Side-chain chemistry of a minibinder against an XRE-family transcriptional regulator

A binder at this site has to cover exposed hydrocarbon while accommodating the charged groups that run alongside it. The target, a transcriptional regulator with an XRE-family HTH domain from Xanthomonadales, presents helices on which leucine, isoleucine and alanine lie among arginines and acidic residues. All structures and binding effects described here come from computation, and none has been measured.

Target sequence: MNQGELRVLASVSARNADDQTLRLCASEEEAIAVSLRLSGCHQTEIAKRMGISGAYLTMLKKGERTLTVKMARRLIEATGWNLVRQYRDLQSALRAAQGRPREMDRISYIASFSEAA

Starting minibinder: SDERRRAYLRAAARLLQRLQPGVEEAFRDRGIPEDPELVQSIVAATFYNPGLEYFDDDDDDDDGPTEDTFDFDDSLEYRVNFILDVYFEQRLQ

Structure prediction before any mutation:
């Protein structure tokens, strides 16, 4: 792997939490809180990296604001941990194994917005 | 707004088109028959969470999922295989 590839992996790649840590998260909010703890940084520094206020980050931790796609990506980049994405993937896989994922109808609907050339 | 919602849906549709071949490749690599319904279930499971539930119309900077969100290198392959591992682990219980 050349230097550029190594730098990209180090600069934009977050680490995956281990399976035990992931499966012990009881909620997405817990995955957020654990991500903050794993970062080793003060919450105020993480909020600064995410471009939000400390109060807004507290609301995300409490589930009072939606952790949007963009905000989840910012949290992953700021903390260095994929945990919230891993939690969402785990929950999605569990739902798929237990029955038809609720997203199946949405996937068909979203696919209909493909632009024809 | 309707315009932002449509743009979000178009971006999501492009990402879905790129995601499906990645899931199919994971099936082939593991020797799993490509049952269309199962392939679609894994696509939906991998794609879910960046979907419409996480769209915040009040955040003008939230353009929804982008091609960068669904990086089709080792990251995406890892996610798809993780989801497949969990899926089959649960089905064996």
């Amino acid at each position: 792997m050349n230097q550029g590839e190594l730098r990209v992996l180090a600069s934009v790649s977050a680490r995956n939490a281990d399976d035990q840590t992931l499966r012990l998260c009881a909620s997405e909010e817990e995955a957020i809180a654990v991500s903050l703890r794993l970062s080793g940084c003060h919450q105020t520094e993480i909020a600064k990296r995410m471009g939000i206020s400390g109060a807004y980050l507290t609301m995300l931790k409490k589930g009072e604001r939606t952790l949007t796609v963009k905000m989840a990506r910012r949290l992953i980049e700021a903390t260095g941990w994929n945990l919230v994405r891993q939690y969402r993937d785990l929950q999605s896989a569990l739902r798929a194994a237990q029955g038809r994922p609720r997203e199946m109808d949405r996937i068909s609907y979203i696919a209909s917005f493909s632009e024809a050339a | 707004s309707d315009e932002r919602r449509r743009a979000y849906l178009r971006a999501a549709a492009r990402l879905l088109q790129r995601l499906q071949p990645g899931v199919e490749e994971a099936f082939r690599d593991r020797g799993i028959p490509e049952d269309p319904e199962l392939v679609q279930s894994i696509v939906a499971a991998t794609f879910y969470n960046p979907g419409l539930e996480y769209f915040d119309d009040d955040d003008d900077d939230d353009d929804g999922p982008t091609e960068d969100t669904f990086d089709f290198d080792d990251s995406l392959e890892y996610r798809v295989n993780f989801i497949l591992d969990v899926y089959f682990e649960q089905r064996l219980q």

The binder's helix 1 lies against target Y109, I110 and F113, helix 2 spans target R88 to I107, and helix 3 follows target R85 to A97. Each mutant is built on, and compared with, the current lead, initially the starting design. Edits always refer to the binder.

The first mutant, S75E, replaces a helix 3 serine that has no consistent contact with the target. The modelled interaction gets much weaker, and the edit is dropped. No reliable binding geometry emerges, so contacts cannot explain the loss.

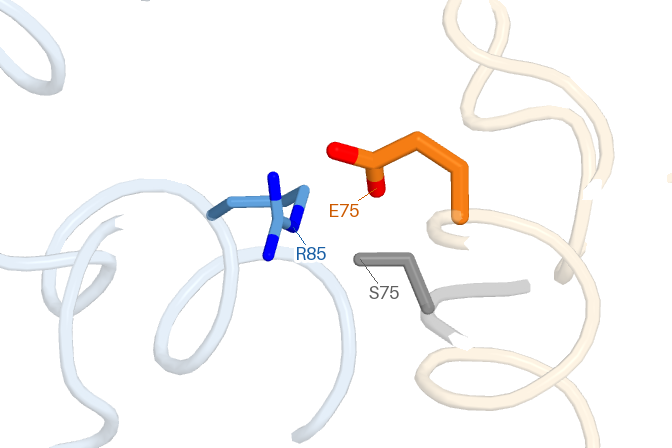
S75E, overlaid on the earlier design's pose, is shown near target R85, with the old side chain gray, the new one orange and target residues blue. Only one of the repeated predictions is pictured each time, with dashes for its possible hydrogen bonds; the discussion ignores those that don't recur across predictions.

I83A shortens a helix 3 isoleucine that rests against target D89 and A93. This greatly weakens the modelled interaction and is discarded. The complex can no longer be placed with confidence, plausibly because a methyl group cannot fill the space between the two helices.

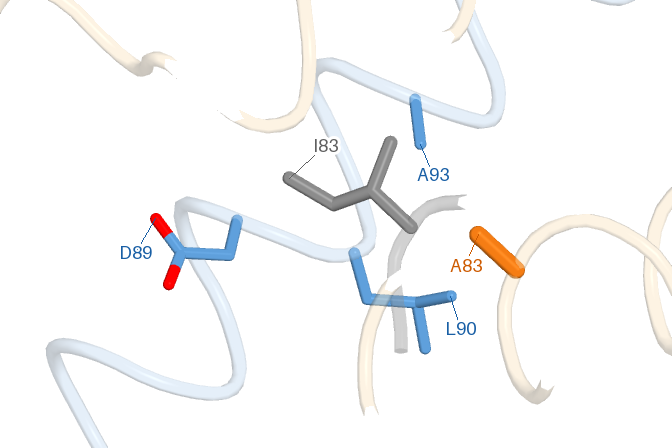
I83A is shown with target D89, L90 and A93.

In Y48E/L92A, the helix 2 tyrosine being replaced lies against target R95, R102 and E103 and hydrogen-bonds to R102, while the leucine has no lasting target contact. The modelled interaction gets stronger, making this the current lead. Binder E48 forms a salt bridge with target R95 and hydrogen bonds with target S92 and the R102 backbone, whereas binder A92 stays off the interface. A carboxylate among arginines is the likelier source of the gain, although neither edit is tested alone.

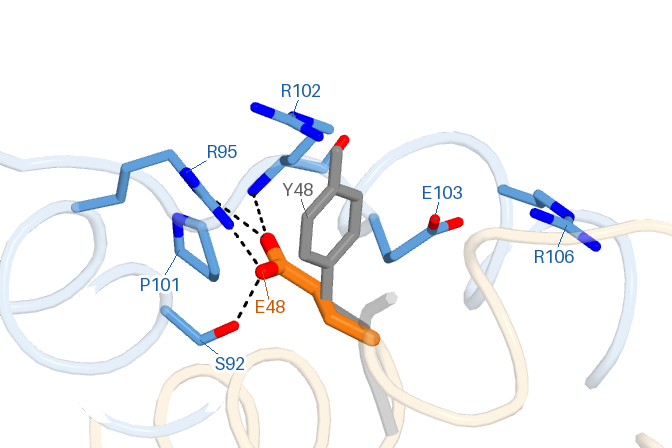
Y48E is shown with target S92, R95, R102 and E103.

A44E/F82V alters a helix 2 alanine touching target M104 and a helix 3 phenylalanine nestled against target L22, D89 and L90. The result is a much weaker modelled interaction, and the pair is set aside. Binder E44 meets target M104 and I107, binder V82 loses hold of the target, and helix 1 sheds contacts with target I107 and F113. Either a charge against nonpolar groups or the missing ring could be responsible.

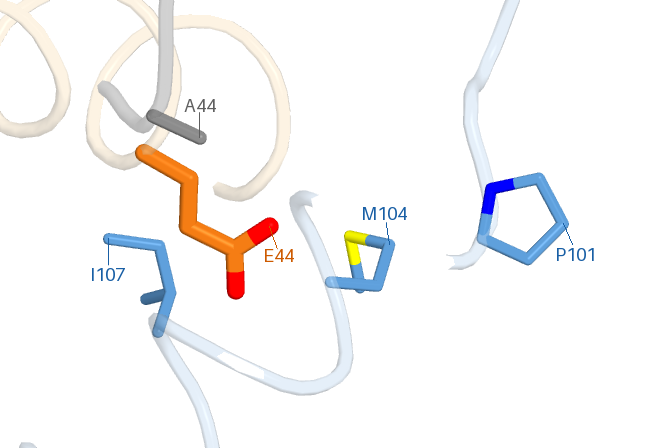
A44E is shown with target P101, M104 and I107.

Y87F/R91L changes the end of helix 3, where the tyrosine covers target A96 and A97 and the arginine hydrogen-bonds to the A97 backbone. The modelled interaction weakens sharply, leaving the current lead in place. There is no dependable pose to inspect, though leucine could not supply the arginine's side-chain hydrogen bond.

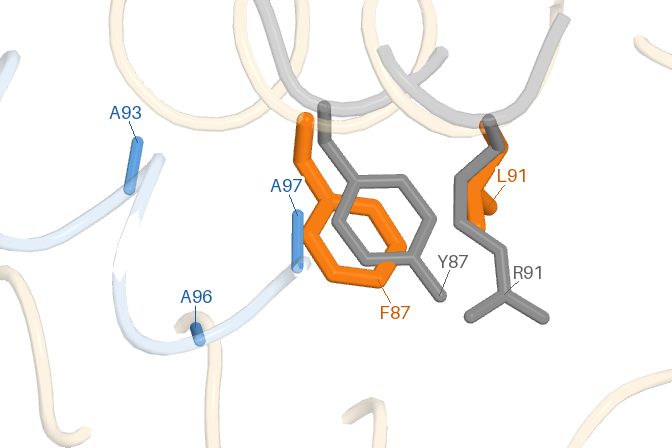
Y87F/R91L is shown with target A93, A96 and A97.

Y87F alone removes just the hydroxyl from the ring over target A96 and A97. Here the modelled interaction strengthens, and the edit joins the current lead. Binder F87 covers the same alanines, whose methyl groups may suit a wholly nonpolar ring. The comparison also points to R91L as the damaging edit in the previous mutant.

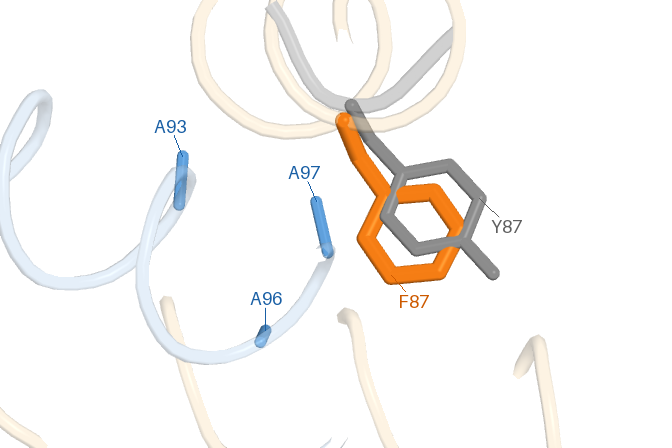
Y87F is shown with target A93, A96 and A97.

L52A/S75E replaces a helix 2 leucine whose backbone hydrogen-bonds to target R106, along with the serine, which now just grazes target R85. A far weaker modelled interaction follows, and neither edit is kept. Binder E75 forms a salt bridge with target R85, but binder A52 only brushes target V69, and the binder shifts, with its L9 leaving target Y109 and F113. The ion pair apparently cannot offset these changes, which cannot be assigned to either edit.

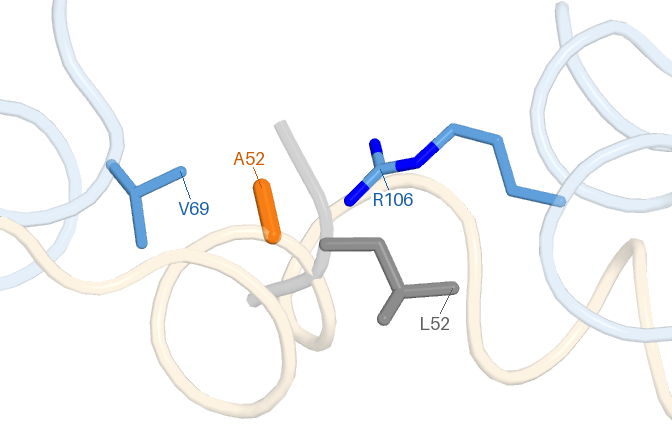
L52A is shown with target V69 and R106.

A45Q enlarges a helix 2 alanine that sits against target S92. The modelled interaction becomes much weaker, so the alanine stays. The glutamine lies against target A96 instead, in a displaced pose where binder L16 loses target I110 and binder Q40 loses target M104. There is probably too little room here for a long side chain.

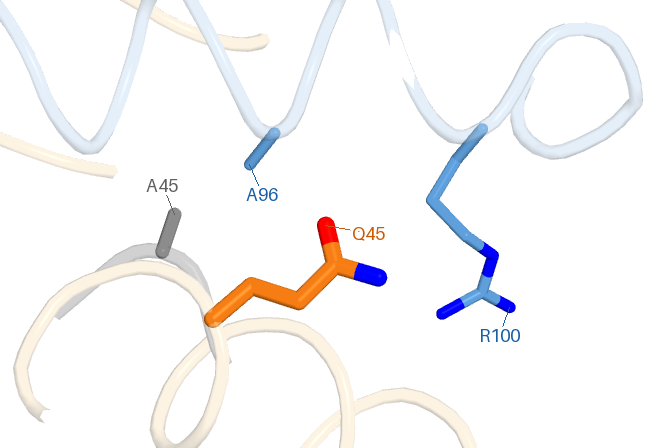
A45Q is shown with target A96 and R100, with the old binder overlaid on the new pose.

P50V/S75E exchanges a helix 2 proline touching target V69, together with the serine at the fringe of target R85. This combination makes the modelled interaction stronger and becomes the current lead. Binder V50 has no persistent target contact, while binder E75 and E53 both form salt bridges with target R85. Removing the proline may let helix 2 settle differently. Since the other mutants carrying S75E fare badly, any benefit of that glutamate seems to depend on its context.

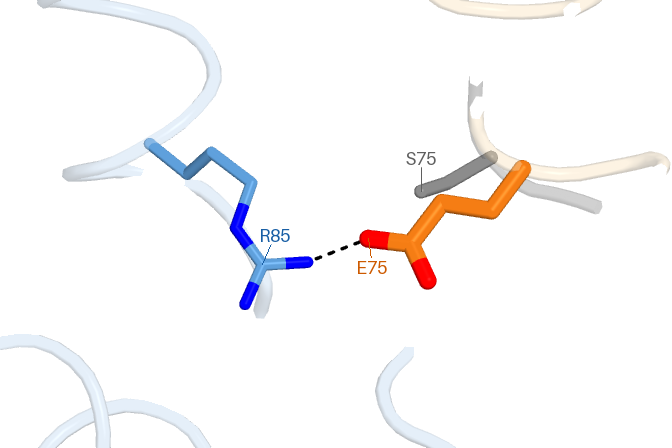
S75E is shown with target R85.

E75R/R79D reverses the charges of the glutamate paired with target R85 and of a helix 3 arginine that pairs with target D89 while lying close to R85. The modelled interaction is greatly weakened, and the swap is rejected. Binder D79 does bridge to target R85, but it sits beside target D89, binder R75 faces target R85, and binder E53 loses its salt bridge. Repulsion between like charges is a reasonable explanation.

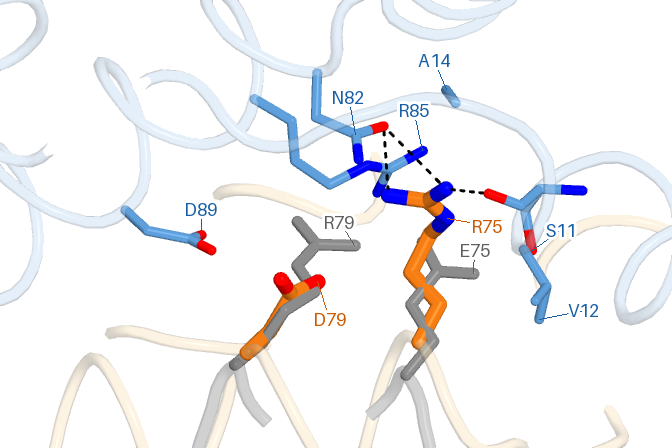
E75R/R79D is shown with target residues including N82, R85 and D89.

L16I moves the branch point of a helix 1 side chain lying on target I107 and I110. The modelled interaction is essentially unchanged, and the edit is not adopted. Isoleucine reaches the same residues, suggesting that this patch accepts either shape.

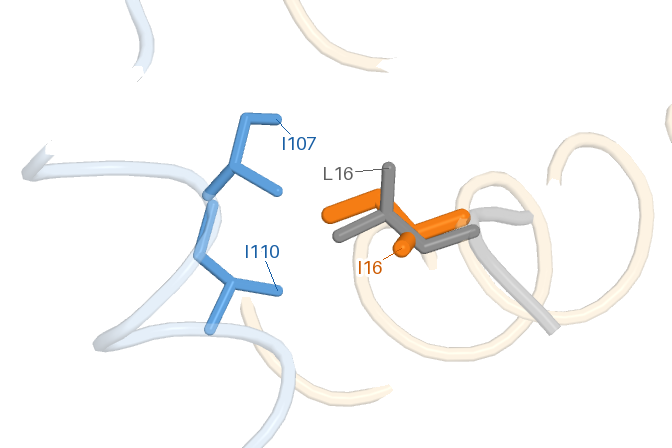
L16I is shown with target I107 and I110.

L16I/R18Q repeats that edit and neutralizes a helix 1 arginine with no regular target partner. Again the modelled interaction holds about level, and the current lead stands. Binder I16 keeps the same contacts and binder Q18 makes none of note, so the charge at that position seems dispensable.

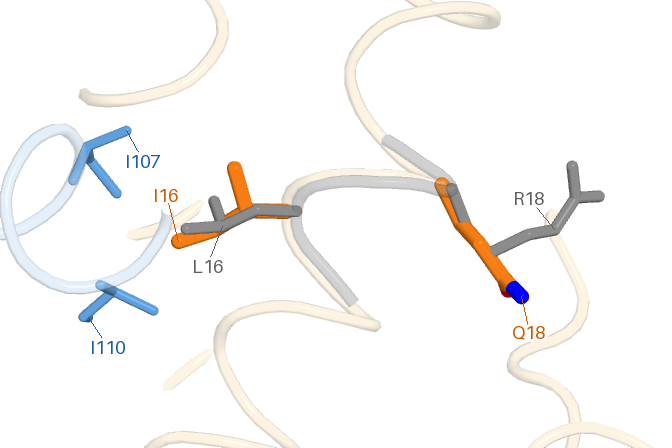
L16I/R18Q is shown with target I107 and I110.

L16I/I42V combines the same leucine edit with trimming a helix 2 isoleucine that lies off the interface. Little changes in the modelled interaction, and the pair is not retained. Binder V42 also stays clear of the target. The salt bridge from binder E53 and the hydrogen bond from binder R91 both disappear, which cautions against treating either bond as essential.

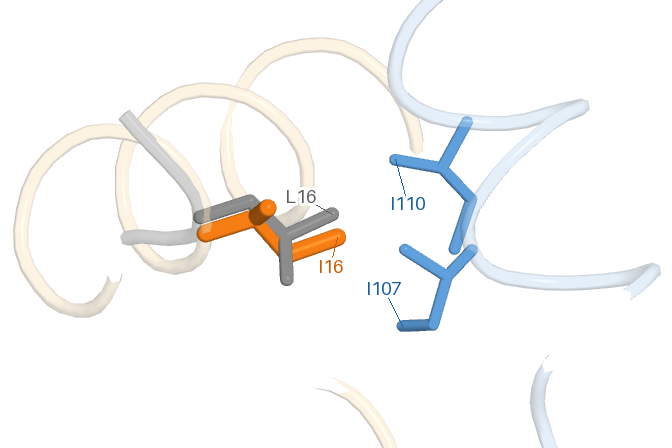
L16I is shown with target I107 and I110 in the L16I/I42V mutant.

R10L/Q90K replaces a helix 1 arginine that skims target F113 and a helix 3 glutamine resting on target L94 and A97. The modelled interaction is about as strong as before, so both edits are passed over. Binder L10 now lies against target F113, with no evident net benefit. Binder K90 keeps the glutamine's contacts, presumably through its methylene groups.

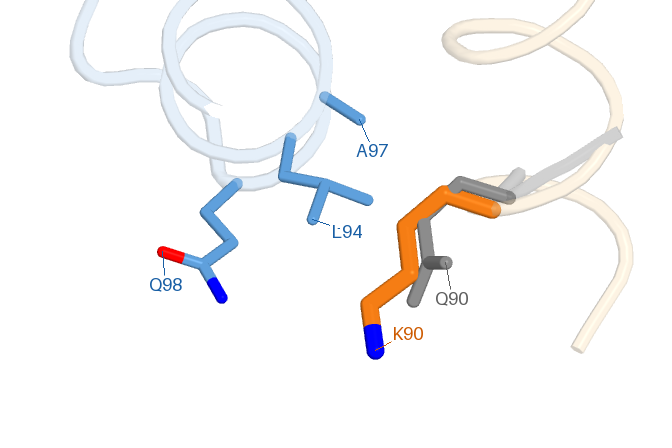
Q90K is shown with target L94, A97 and Q98.

L15F puts a ring in place of a helix 1 leucine that does not engage the target. It leaves the modelled interaction much the same and is not carried forward. The phenylalanine finds no target partner either, which probably explains the indifference.

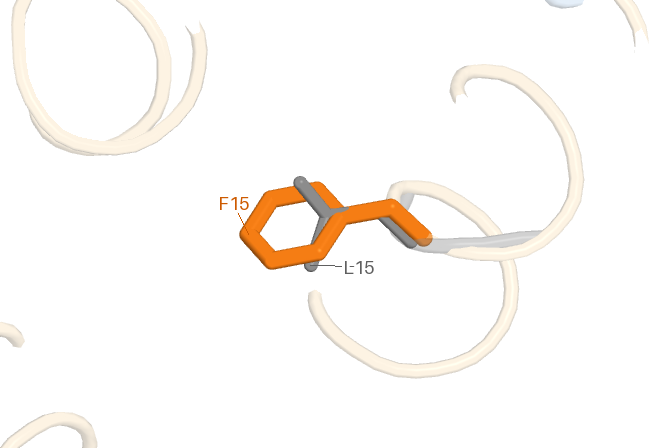
L15F is shown with no target residue near enough to draw.

L84V shortens a helix 3 leucine that likewise lacks a stable target contact. No appreciable change in the modelled interaction results, and the leucine is kept. The valine stays off the interface, while target S92 merely trades a hydrogen bond with the backbone of binder A45 for one with binder N49.

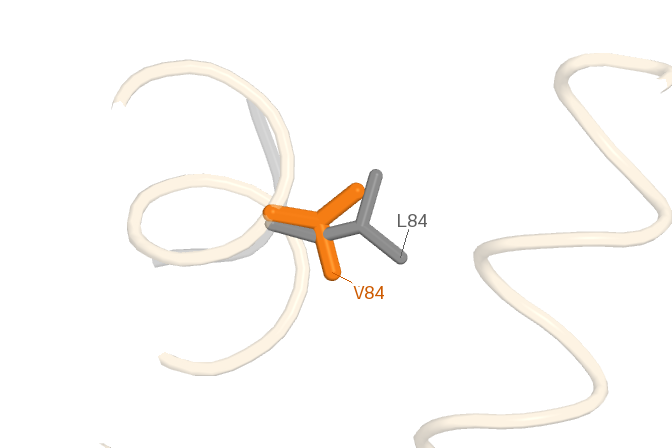
L84V is shown with no target residue in range.

The best design overall carries Y48E/P50V/S75E/Y87F/L92A. Its interface is confidently predicted, and its modelled interaction is much stronger than that of the starting design.

Final minibinder: SDERRRAYLRAAARLLQRLQPGVEEAFRDRGIPEDPELVQSIVAATFENVGLEYFDDDDDDDDGPTEDTFDFDDELEYRVNFILDVFFEQRAQ

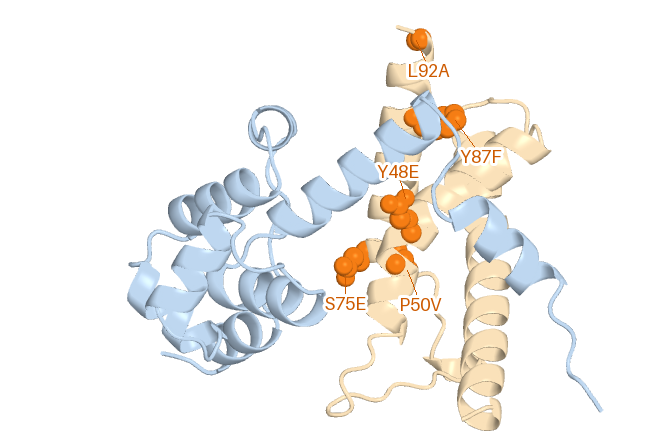
The final complex is shown with the target pale blue, the binder pale orange and the side chains that differ from the start as orange spheres.

The predictions favor a binder that covers both nonpolar patches of this target. Helix 1 meets target Y109, F113, I107 and I110 with binder L9, A13 and a leucine or isoleucine at position 16. On helix 3, binder F82, I83 and V86 cover target L22, L90, A93 and L94, and position 87 does better with phenylalanine than tyrosine over target A96 and A97. Binder R91 appears worth keeping beside it.

Between these patches, the predictions favor small residues at binder positions 44 and 45 and complementary charges nearby: binder E48 against target R95 and R102, binder R79 against target D89, and binder E75 against target R85, the last supported only in combination with P50V. They disfavor shrinking binder I83, lengthening binder A45 and reversing the charges that face target R85 and D89, and they give reason for caution about shrinking binder F82 or L52. The edits tried at binder positions 15, 18, 42 and 84, away from the interface, offer little predicted gain.